Client: The target is bacterial UDP-N-acetylmuramoyl-L-alanyl-D-glutamate--2,6-diaminopimelate ligase: MLGRLVVVFGAGGDRDRGKRPLMGAAAAANADVQFVTDDNPRSEDPASIRAAIMAACPEANEVGDRAEAILRGVDALGPGDALLIAGKGHESGQVIGTDVYPFDDVEQASVAVAALDGMRT

The starting design is an antibody Fv: VH: EVQLVQSGAEVKKPGESLKISCKGSGYDFADSHIGWVRQMPGKGLEWMGIILPGDGFIRYSPSFQGQVTISADKSITTAYLQWSSLKASDTAMYYCARMVWDYDMRALDLWGQGTLVTVSS VL: DIVMTQTPLSSPVTLGQPASISCRSSQSLDKLYGPTRLSWLQQRPGQPPRLLIYEVSNRYSGVPDRFSGSGAGTDFTLKISRVEAEDVGVYYCMQTKAYPFTFGGGTKVEIK

This is the structural model for those sequences.
Amino acid sequence: MLGRLVVVFGAGGDRDRGKRPLMGAAAAANADVQFVTDDNPRSEDPASIRAAIMAACPEANEVGDRAEAILRGVDALGPGDALLIAGKGHESGQVIGTDVYPFDDVEQASVAVAALDGMRT
Amino acid sequence: EVQLVQSGAEVKKPGESLKISCKGSGYDFADSHIGWVRQMPGKGLEWMGIILPGDGFIRYSPSFQGQVTISADKSITTAYLQWSSLKASDTAMYYCARMVWDYDMRALDLWGQGTLVTVSS
Amino acid sequence: DIVMTQTPLSSPVTLGQPASISCRSSQSLDKLYGPTRLSWLQQRPGQPPRLLIYEVSNRYSGVPDRFSGSGAGTDFTLKISRVEAEDVGVYYCMQTKAYPFTFGGGTKVEIK
Repeated sequence: MLGRLVVVFGAGGDRDRGKRPLMGAAAAANADVQFVTDDNPRSEDPASIRAAIMAACPEANEVGDRAEAILRGVDALGPGDALLIAGKGHESGQVIGTDVYPFDDVEQASVAVAALDGMRT
Repeated sequence: EVQLVQSGAEVKKPGESLKISCKGSGYDFADSHIGWVRQMPGKGLEWMGIILPGDGFIRYSPSFQGQVTISADKSITTAYLQWSSLKASDTAMYYCARMVWDYDMRALDLWGQGTLVTVSS
Repeated sequence: DIVMTQTPLSSPVTLGQPASISCRSSQSLDKLYGPTRLSWLQQRPGQPPRLLIYEVSNRYSGVPDRFSGSGAGTDFTLKISRVEAEDVGVYYCMQTKAYPFTFGGGTKVEIK
């Protein structure tokens, strides 16, 4: 199988600090190209949120502006590749290859990776 | 003053345990990464692992995984390196160092003075 | 693991003359976006290392402008334009692109 998985994700500012390394580690283990960006930083420093994720995924591309990160994620796609956009709340757009999928739930990231791998086989 | 101060030199026998410390001051300890670096006598530098005290994230070099324990106590701004059973081959200088982790810089910018550990029968 | 190879192992230099230290990585340190994670450290005799250059070419605070770094991909260079007595020591490159982070083997600069 020849396609890559590109992921664009971030974490919100709030109480879920322990999940940041887990998100980074999951992206490192399950995606070929990673873009770490801002979600809603609230009262936290956005750079600190990204640094926590990046420490578990040091090869990821850091792009603070979410719209730019999505655009660069799309630009990184080649034939047969897939794009997963995670952690964007109620936004309706997710590009996978040439298809756009609604994204309603951050929990779906792991399921989406497995489903996309099955569709490519 | 921004500094890392390490515990004093240790002379030990094989099979003994040891915990050495690295106390940070003058900066935000919980949100800064601390790395441990070994330098064997007359040799170069080896990265052992890294901890982010605020999040509890730890990553070991594979060469040191299972050989040492890295930990931190953010309430006293101190990181630790610990052996359960020392070997003669653990004889070395051990440095702690702060890693800046942001978009523009990912480097060890502040170093402790080193802790010499000598293990001999 | 990304292996970092430094040459030369030893660089005896006449005071006031330039020195050039090479560091080669076993894999490209280039990324799609963001700076290349390659730094240079100096360890003077009997002292801990200190940061000289970060992200290939940026001098750390307090580092004299006779130190400069360059490179891309797999090939990186540290230059000292005019070696002074205080520059004696061992110089290390370090990559922080990927775990495990790795150092070069070191280059000893000494006055001949």

How does it sit?

Consultant: Every structure and effect on binding here comes from computation rather than experiment. HC and LC mark the binder's heavy and light chains, unmarked residues are the target's, and numbering is sequential along each chain.

HC His33, HC Leu52, HC Phe57, HC Trp101 and LC Tyr99 gather around an alanine-rich helix containing Ala55. HC Arg106, LC Lys31 and LC Ala98 meet the following loop, Pro58 to Ala60, while LC Tyr33 and HC Tyr103 reach the strand beyond.

Client: What does HC Trp101Asn do in CDR-H3?

Consultant: It ranks worse than the start. The tryptophan covers Ala51, Met54, Ala55 and Pro58, whereas the asparagine variant has no reliable placement. A small polar amide probably suits this nonpolar patch poorly.

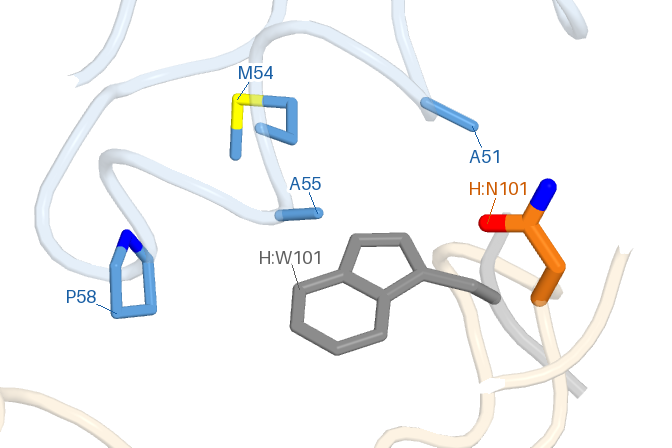
HC Trp101Asn, with the old side chain gray, the new one orange, and target Ala51, Met54, Ala55 and Pro58 blue. The close-ups each come from a single predicted structure, whose polar contacts are dashed; the text follows the consensus of the predictions, so the two can differ.

Client: And LC Tyr33Asp, in CDR-L1?

Consultant: That is a predicted loss. The tyrosine lies against Phe35, Asn61 and Arg72, and its backbone hydrogen-bonds to Asn61. Aspartate trades these for a salt bridge with Arg72, which apparently cannot replace the ring's broad contact.

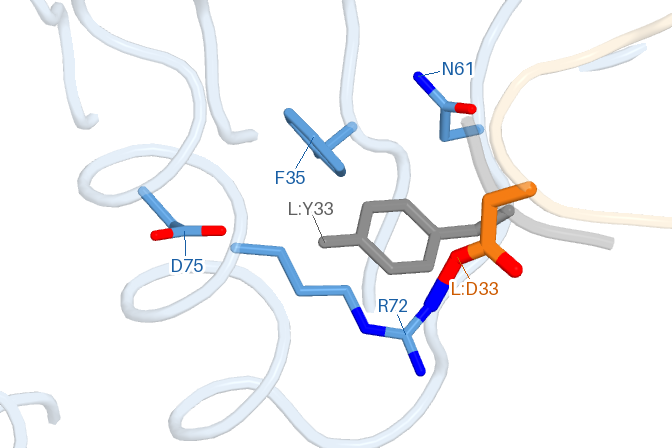
LC Tyr33Asp beside target Phe35, Asn61, Arg72 and Asp75.

Client: What about its neighbour, with LC Leu32Ser?

Consultant: It ranks about the same. Leucine only grazes Val33, Phe35 and Asn61, so there is probably little to lose. Serine makes no lasting contact, and the backbone bond from LC Tyr33 to Asn61 disappears.

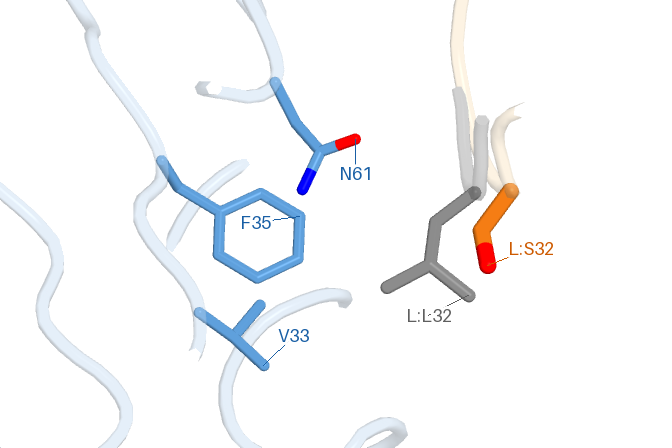
LC Leu32Ser near target Val33, Phe35 and Asn61.

Client: How does LC Lys31Ile fare in the same loop?

Consultant: It ranks far worse. Lysine hydrogen-bonds to the backbone of Ala60, and with isoleucine the binder's position becomes uncertain. A hydrocarbon side chain cannot donate that bond, which may explain the loss.

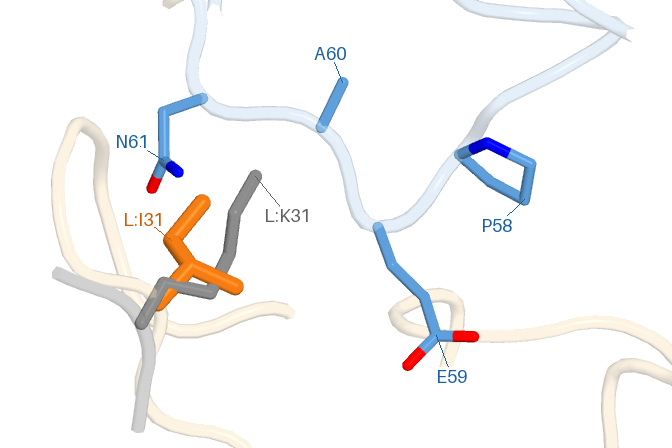
LC Lys31Ile laid onto the earlier design's pose, beside target Pro58, Glu59, Ala60 and Asn61.

Client: And LC Leu32Ile?

Consultant: Predicted binding is essentially unchanged, so the start remains the working design. Isoleucine rests on Val33, which leucine only brushes. Together with the serine result, this suggests a tolerant position at the rim.

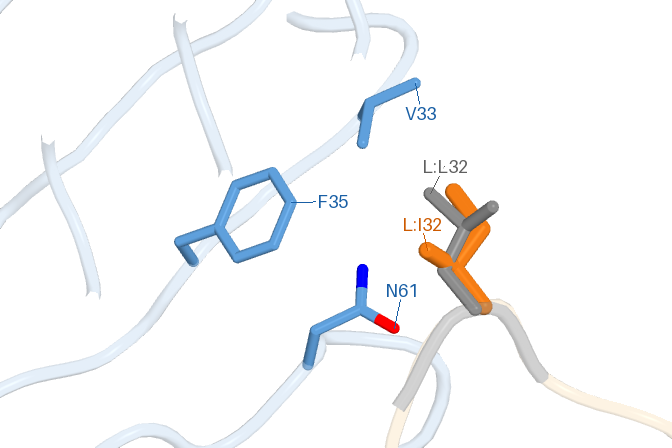
LC Leu32Ile near target Val33, Phe35 and Asn61.

Client: What if HC Tyr103Asn in CDR-H3 comes with LC Tyr99Phe in CDR-L3?

Consultant: The pair is a large predicted loss, with no dependable pose. Beforehand, HC Tyr103 contacts Glu62, while LC Tyr99 touches Ala55 and Pro58 and hydrogen-bonds to the Ala55 backbone. One substitution removes a ring and the other a hydroxyl; either or both could be responsible.

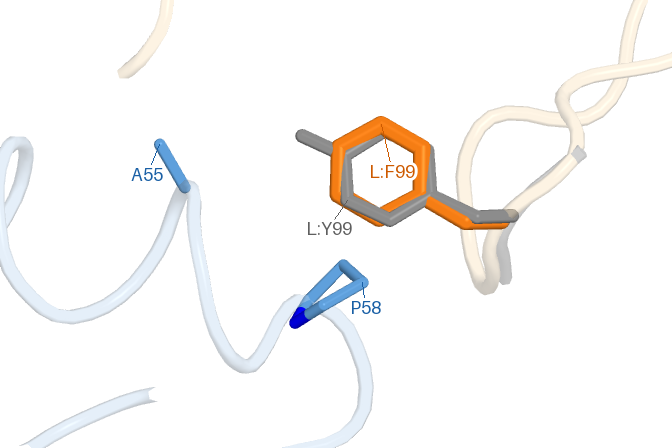
LC Tyr99Phe laid onto the earlier design's pose, beside target Ala55 and Pro58.

Client: What does HC Trp101Phe do?

Consultant: It ranks better and becomes the working design. Phenylalanine keeps Met54 and Ala55 but gives up Ala51 and Pro58. The smaller aromatic ring may fit the helix more comfortably, though the contacts alone do not explain the gain.

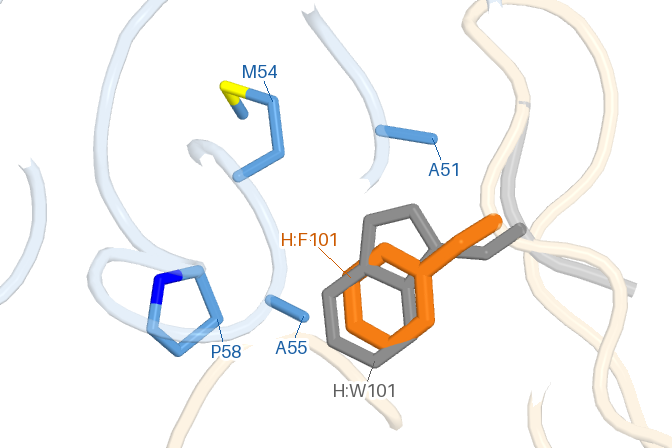
HC Trp101Phe with target Ala51, Met54, Ala55 and Pro58.

Client: And HC Tyr103Lys on that design?

Consultant: The ranking holds level, and it is not kept. Lysine lies against Glu62 as tyrosine does, forming no salt bridge despite the opposite charges. LC Tyr33 leaves Phe35 for Glu62, Val63 and a hydrogen bond to Glu68, with no evident net benefit.

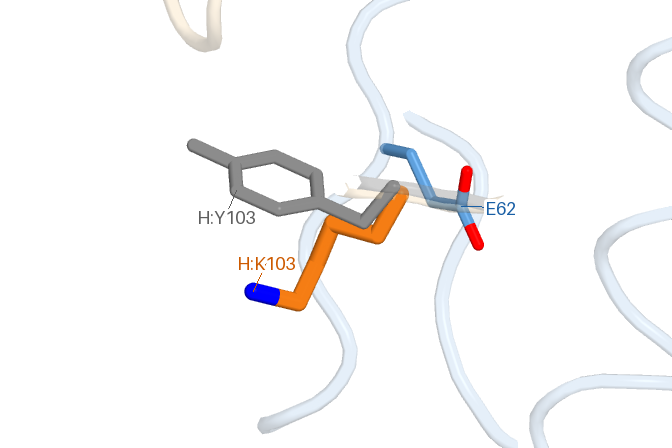
HC Tyr103Lys beside target Glu62.

Client: How about HC Arg106Ile, in CDR-H3, with LC Tyr33Leu?

Consultant: Together they are predicted to impair binding greatly, and the variant cannot be placed with confidence. The arginine rests on Pro58 and hydrogen-bonds to its backbone, a bond isoleucine's side chain cannot make. Leucine removes the ring facing Phe35, Asn61 and Arg72. This trial cannot separate the two effects.

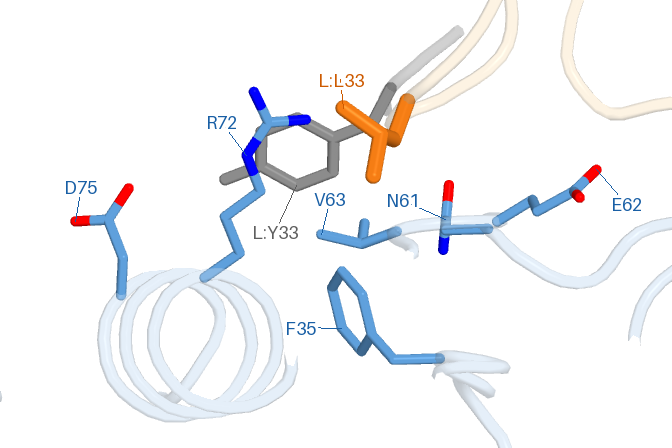
LC Tyr33Leu laid onto the earlier design's pose, near target Phe35, Asn61, Glu62, Val63 and Arg72.

Client: What comes of HC Asp55Glu in CDR-H2?

Consultant: It is a predicted gain and is carried forward. Aspartate touches Arg17 and Pro21. Glutamate keeps both, adds Ala52 and forms a salt bridge with Arg17. Its extra methylene probably brings the same charge within better reach of the arginine.

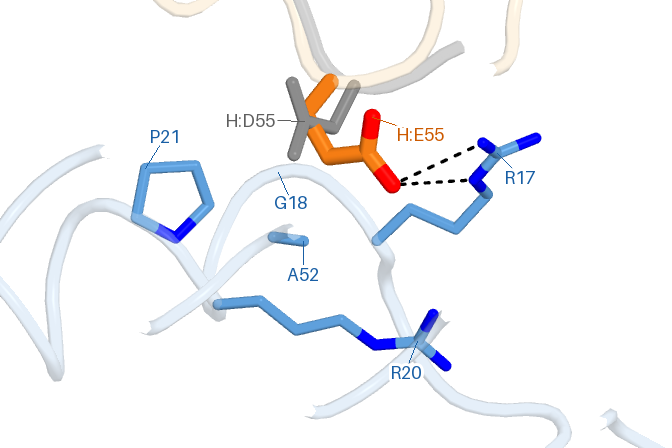
HC Asp55Glu with target Arg17, Arg20, Pro21 and Ala52.

Client: And HC Leu52Val, in that loop too?

Consultant: It makes no appreciable predicted difference, so leucine stays. Valine loses Ala52 and only skims Ala55, and HC His33 loses its contact with Ala55. Those contacts seem to contribute little in this design.

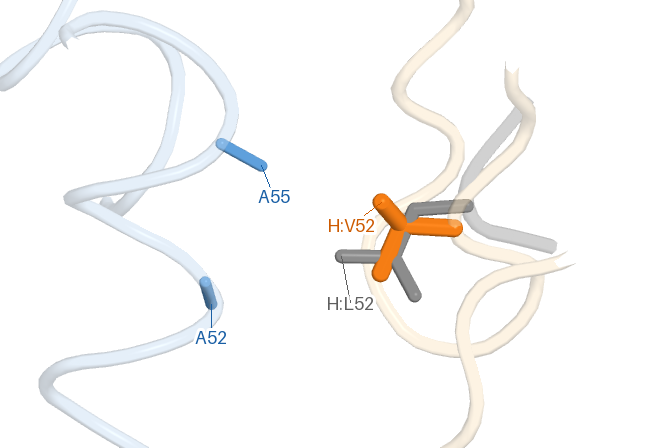
HC Leu52Val near target Ala52 and Ala55.

Client: What about HC Tyr103Arg with HC Arg106Tyr?

Consultant: The pair ranks about level and is set aside. HC Arg103 still meets Glu62, while HC Tyr106 lies on Met54 and Pro58 without the hydrogen bond. LC Lys31 now bonds to the Pro58 backbone, and the LC Leu32 backbone to Asn61. On the helix, HC Leu52 moves from Ala52 to Ala55, which HC His33 and HC Phe57 release. These changes plausibly cancel.

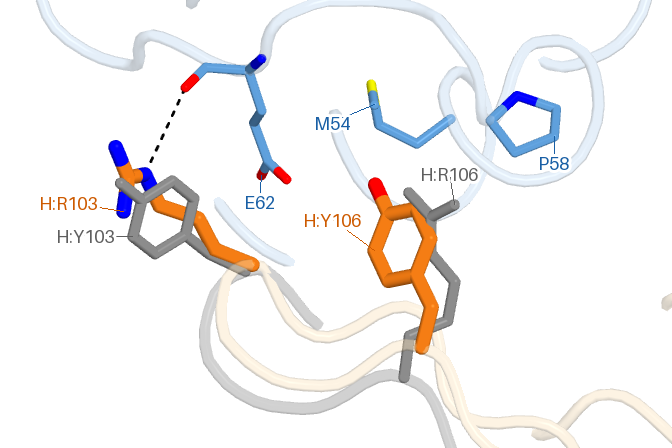
HC Arg106Tyr and HC Tyr103Arg with target Met54, Pro58 and Glu62.

Client: And HC His33Phe, in CDR-H1, with HC Tyr103Lys?

Consultant: This combination is predicted to improve binding, and both enter the working design. Phenylalanine covers Ala51 as well as the Ala55 that histidine touches. The lysine retains Glu62 and hydrogen-bonds to it through its own backbone, and LC Tyr33 again shifts from Phe35 to Glu62, Val63 and Glu68. Lysine alone is neutral in an earlier design, hinting that the nonpolar ring on the alanines helps, but no trial isolates that substitution.

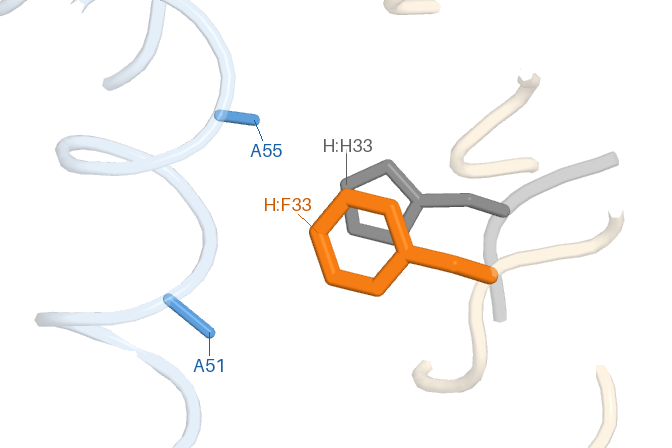
HC His33Phe beside target Ala51 and Ala55.

Client: How does HC Arg106Val do with LC Ala98Arg in CDR-L3?

Consultant: The result ranks far worse. Valine loses the hold on Pro58 and finds no stable partner, and LC Tyr33 loses Glu62. LC Arg98 adds a salt bridge to alanine's contact with Glu59, while LC Lys31 and LC Lys97 gain hydrogen bonds to that loop's backbone. Losing HC Arg106 may outweigh these additions, though neither substitution is seen alone.

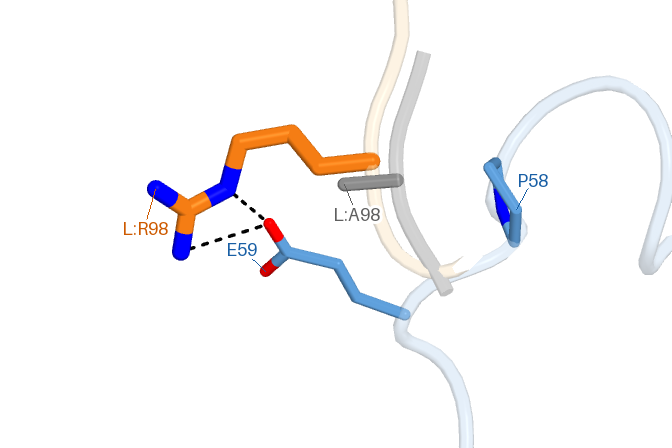
LC Ala98Arg beside target Pro58 and Glu59.

Client: What about HC Phe101Leu?

Consultant: A large predicted loss follows. Leucine touches Ala51 instead of Met54 and Ala55. HC Phe33 also loses Ala51, HC Leu52 loses Ala52, and HC Glu55 loses a salt bridge it has with Arg20 in the working design. New contacts, including a bridge from HC Arg106 to Glu62, do not compensate. A flat ring here seems to seat the neighbouring loops in a way that hydrophobicity alone does not.

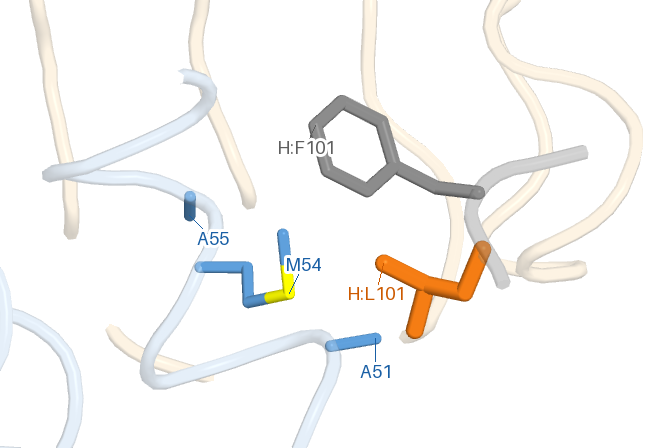
HC Phe101Leu with target Ala51, Met54 and Ala55.

Client: And HC Phe57Val in CDR-H2?

Consultant: It is predicted to impair binding severely. Phenylalanine spans Pro21, Ala55 and Ala56, whereas valine reaches only Pro21, which HC Glu55 no longer touches. Valine is probably too short to link the two helices.

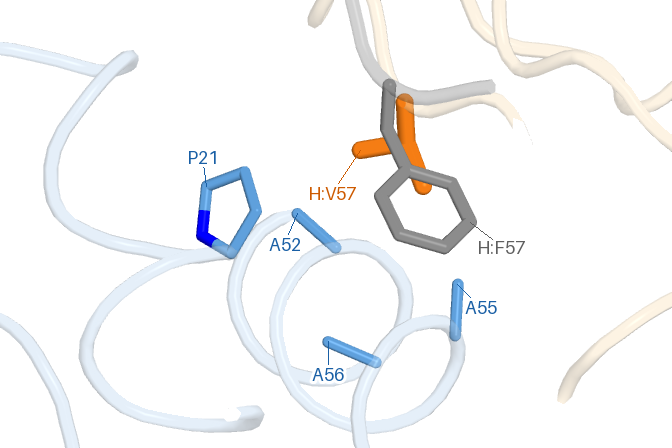
HC Phe57Val with target Pro21, Ala52, Ala55 and Ala56.

Client: What does HC Phe33Tyr do?

Consultant: It ranks worse. Tyrosine keeps Ala51 and Ala55 and adds hydrogen bonds to the backbone of Ala51 and Ala52, but LC Tyr33 returns to Phe35, leaving Glu62, Val63 and Glu68. Burying the hydroxyl, or shifting to accommodate it, may cost more than the bonds repay.

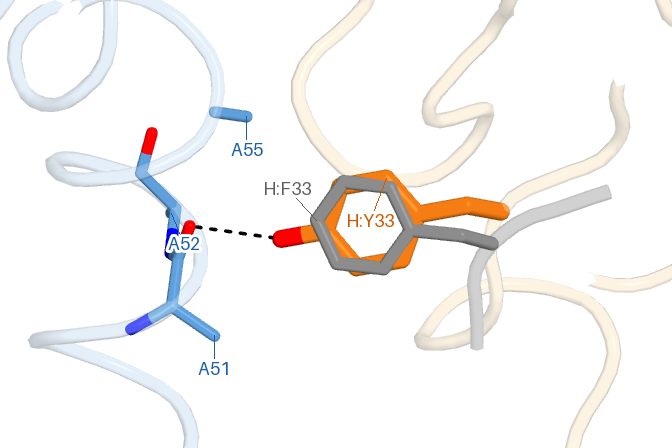
HC Phe33Tyr beside target Ala51, Ala52 and Ala55.

Client: Which design is best overall?

Consultant: The one carrying HC His33Phe, HC Asp55Glu, HC Trp101Phe and HC Tyr103Lys. It ranks far better than the start, and its confidently predicted interface also has a salt bridge from HC Asp31 to Arg17.

Its sequence is: VH: EVQLVQSGAEVKKPGESLKISCKGSGYDFADSFIGWVRQMPGKGLEWMGIILPGEGFIRYSPSFQGQVTISADKSITTAYLQWSSLKASDTAMYYCARMVFDKDMRALDLWGQGTLVTVSS VL: DIVMTQTPLSSPVTLGQPASISCRSSQSLDKLYGPTRLSWLQQRPGQPPRLLIYEVSNRYSGVPDRFSGSGAGTDFTLKISRVEAEDVGVYYCMQTKAYPFTFGGGTKVEIK

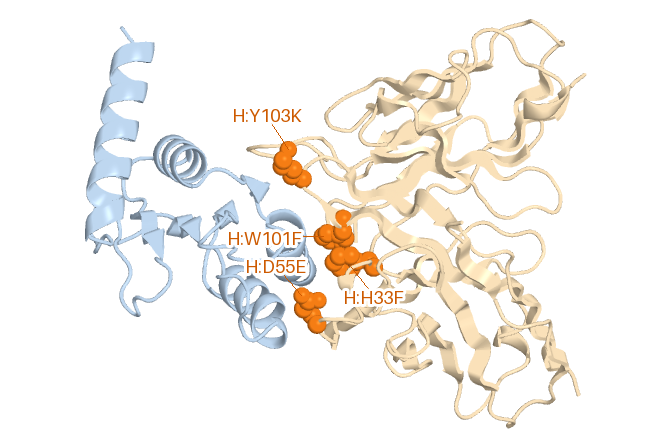
The whole final complex, with the target pale blue, the binder pale orange and the side chains that differ from the start as orange spheres.

Client: So what does this target want from a binder?

Consultant: The predictions favor aromatic rings around Ala55, with phenylalanine at HC 33, HC 57 and HC 101, and a glutamate at HC 55 long enough to reach Arg17 and Arg20. They favor keeping LC Tyr33 along the strand and LC Lys31 as a donor to the target's backbone. HC Arg106 and LC Tyr99 make similar bonds, though their evidence comes only from paired substitutions, one of which tolerates tyrosine at HC 106. LC 32, HC 52 and HC 103 allow some variety.

They weigh against non-aromatic replacements at HC 57, HC 101 or LC 33, a hydroxyl on HC Phe33, and branched hydrocarbons at LC 31 and probably HC 106. A new salt bridge or hydrogen bond is no assurance of a predicted gain when existing packing is lost with it.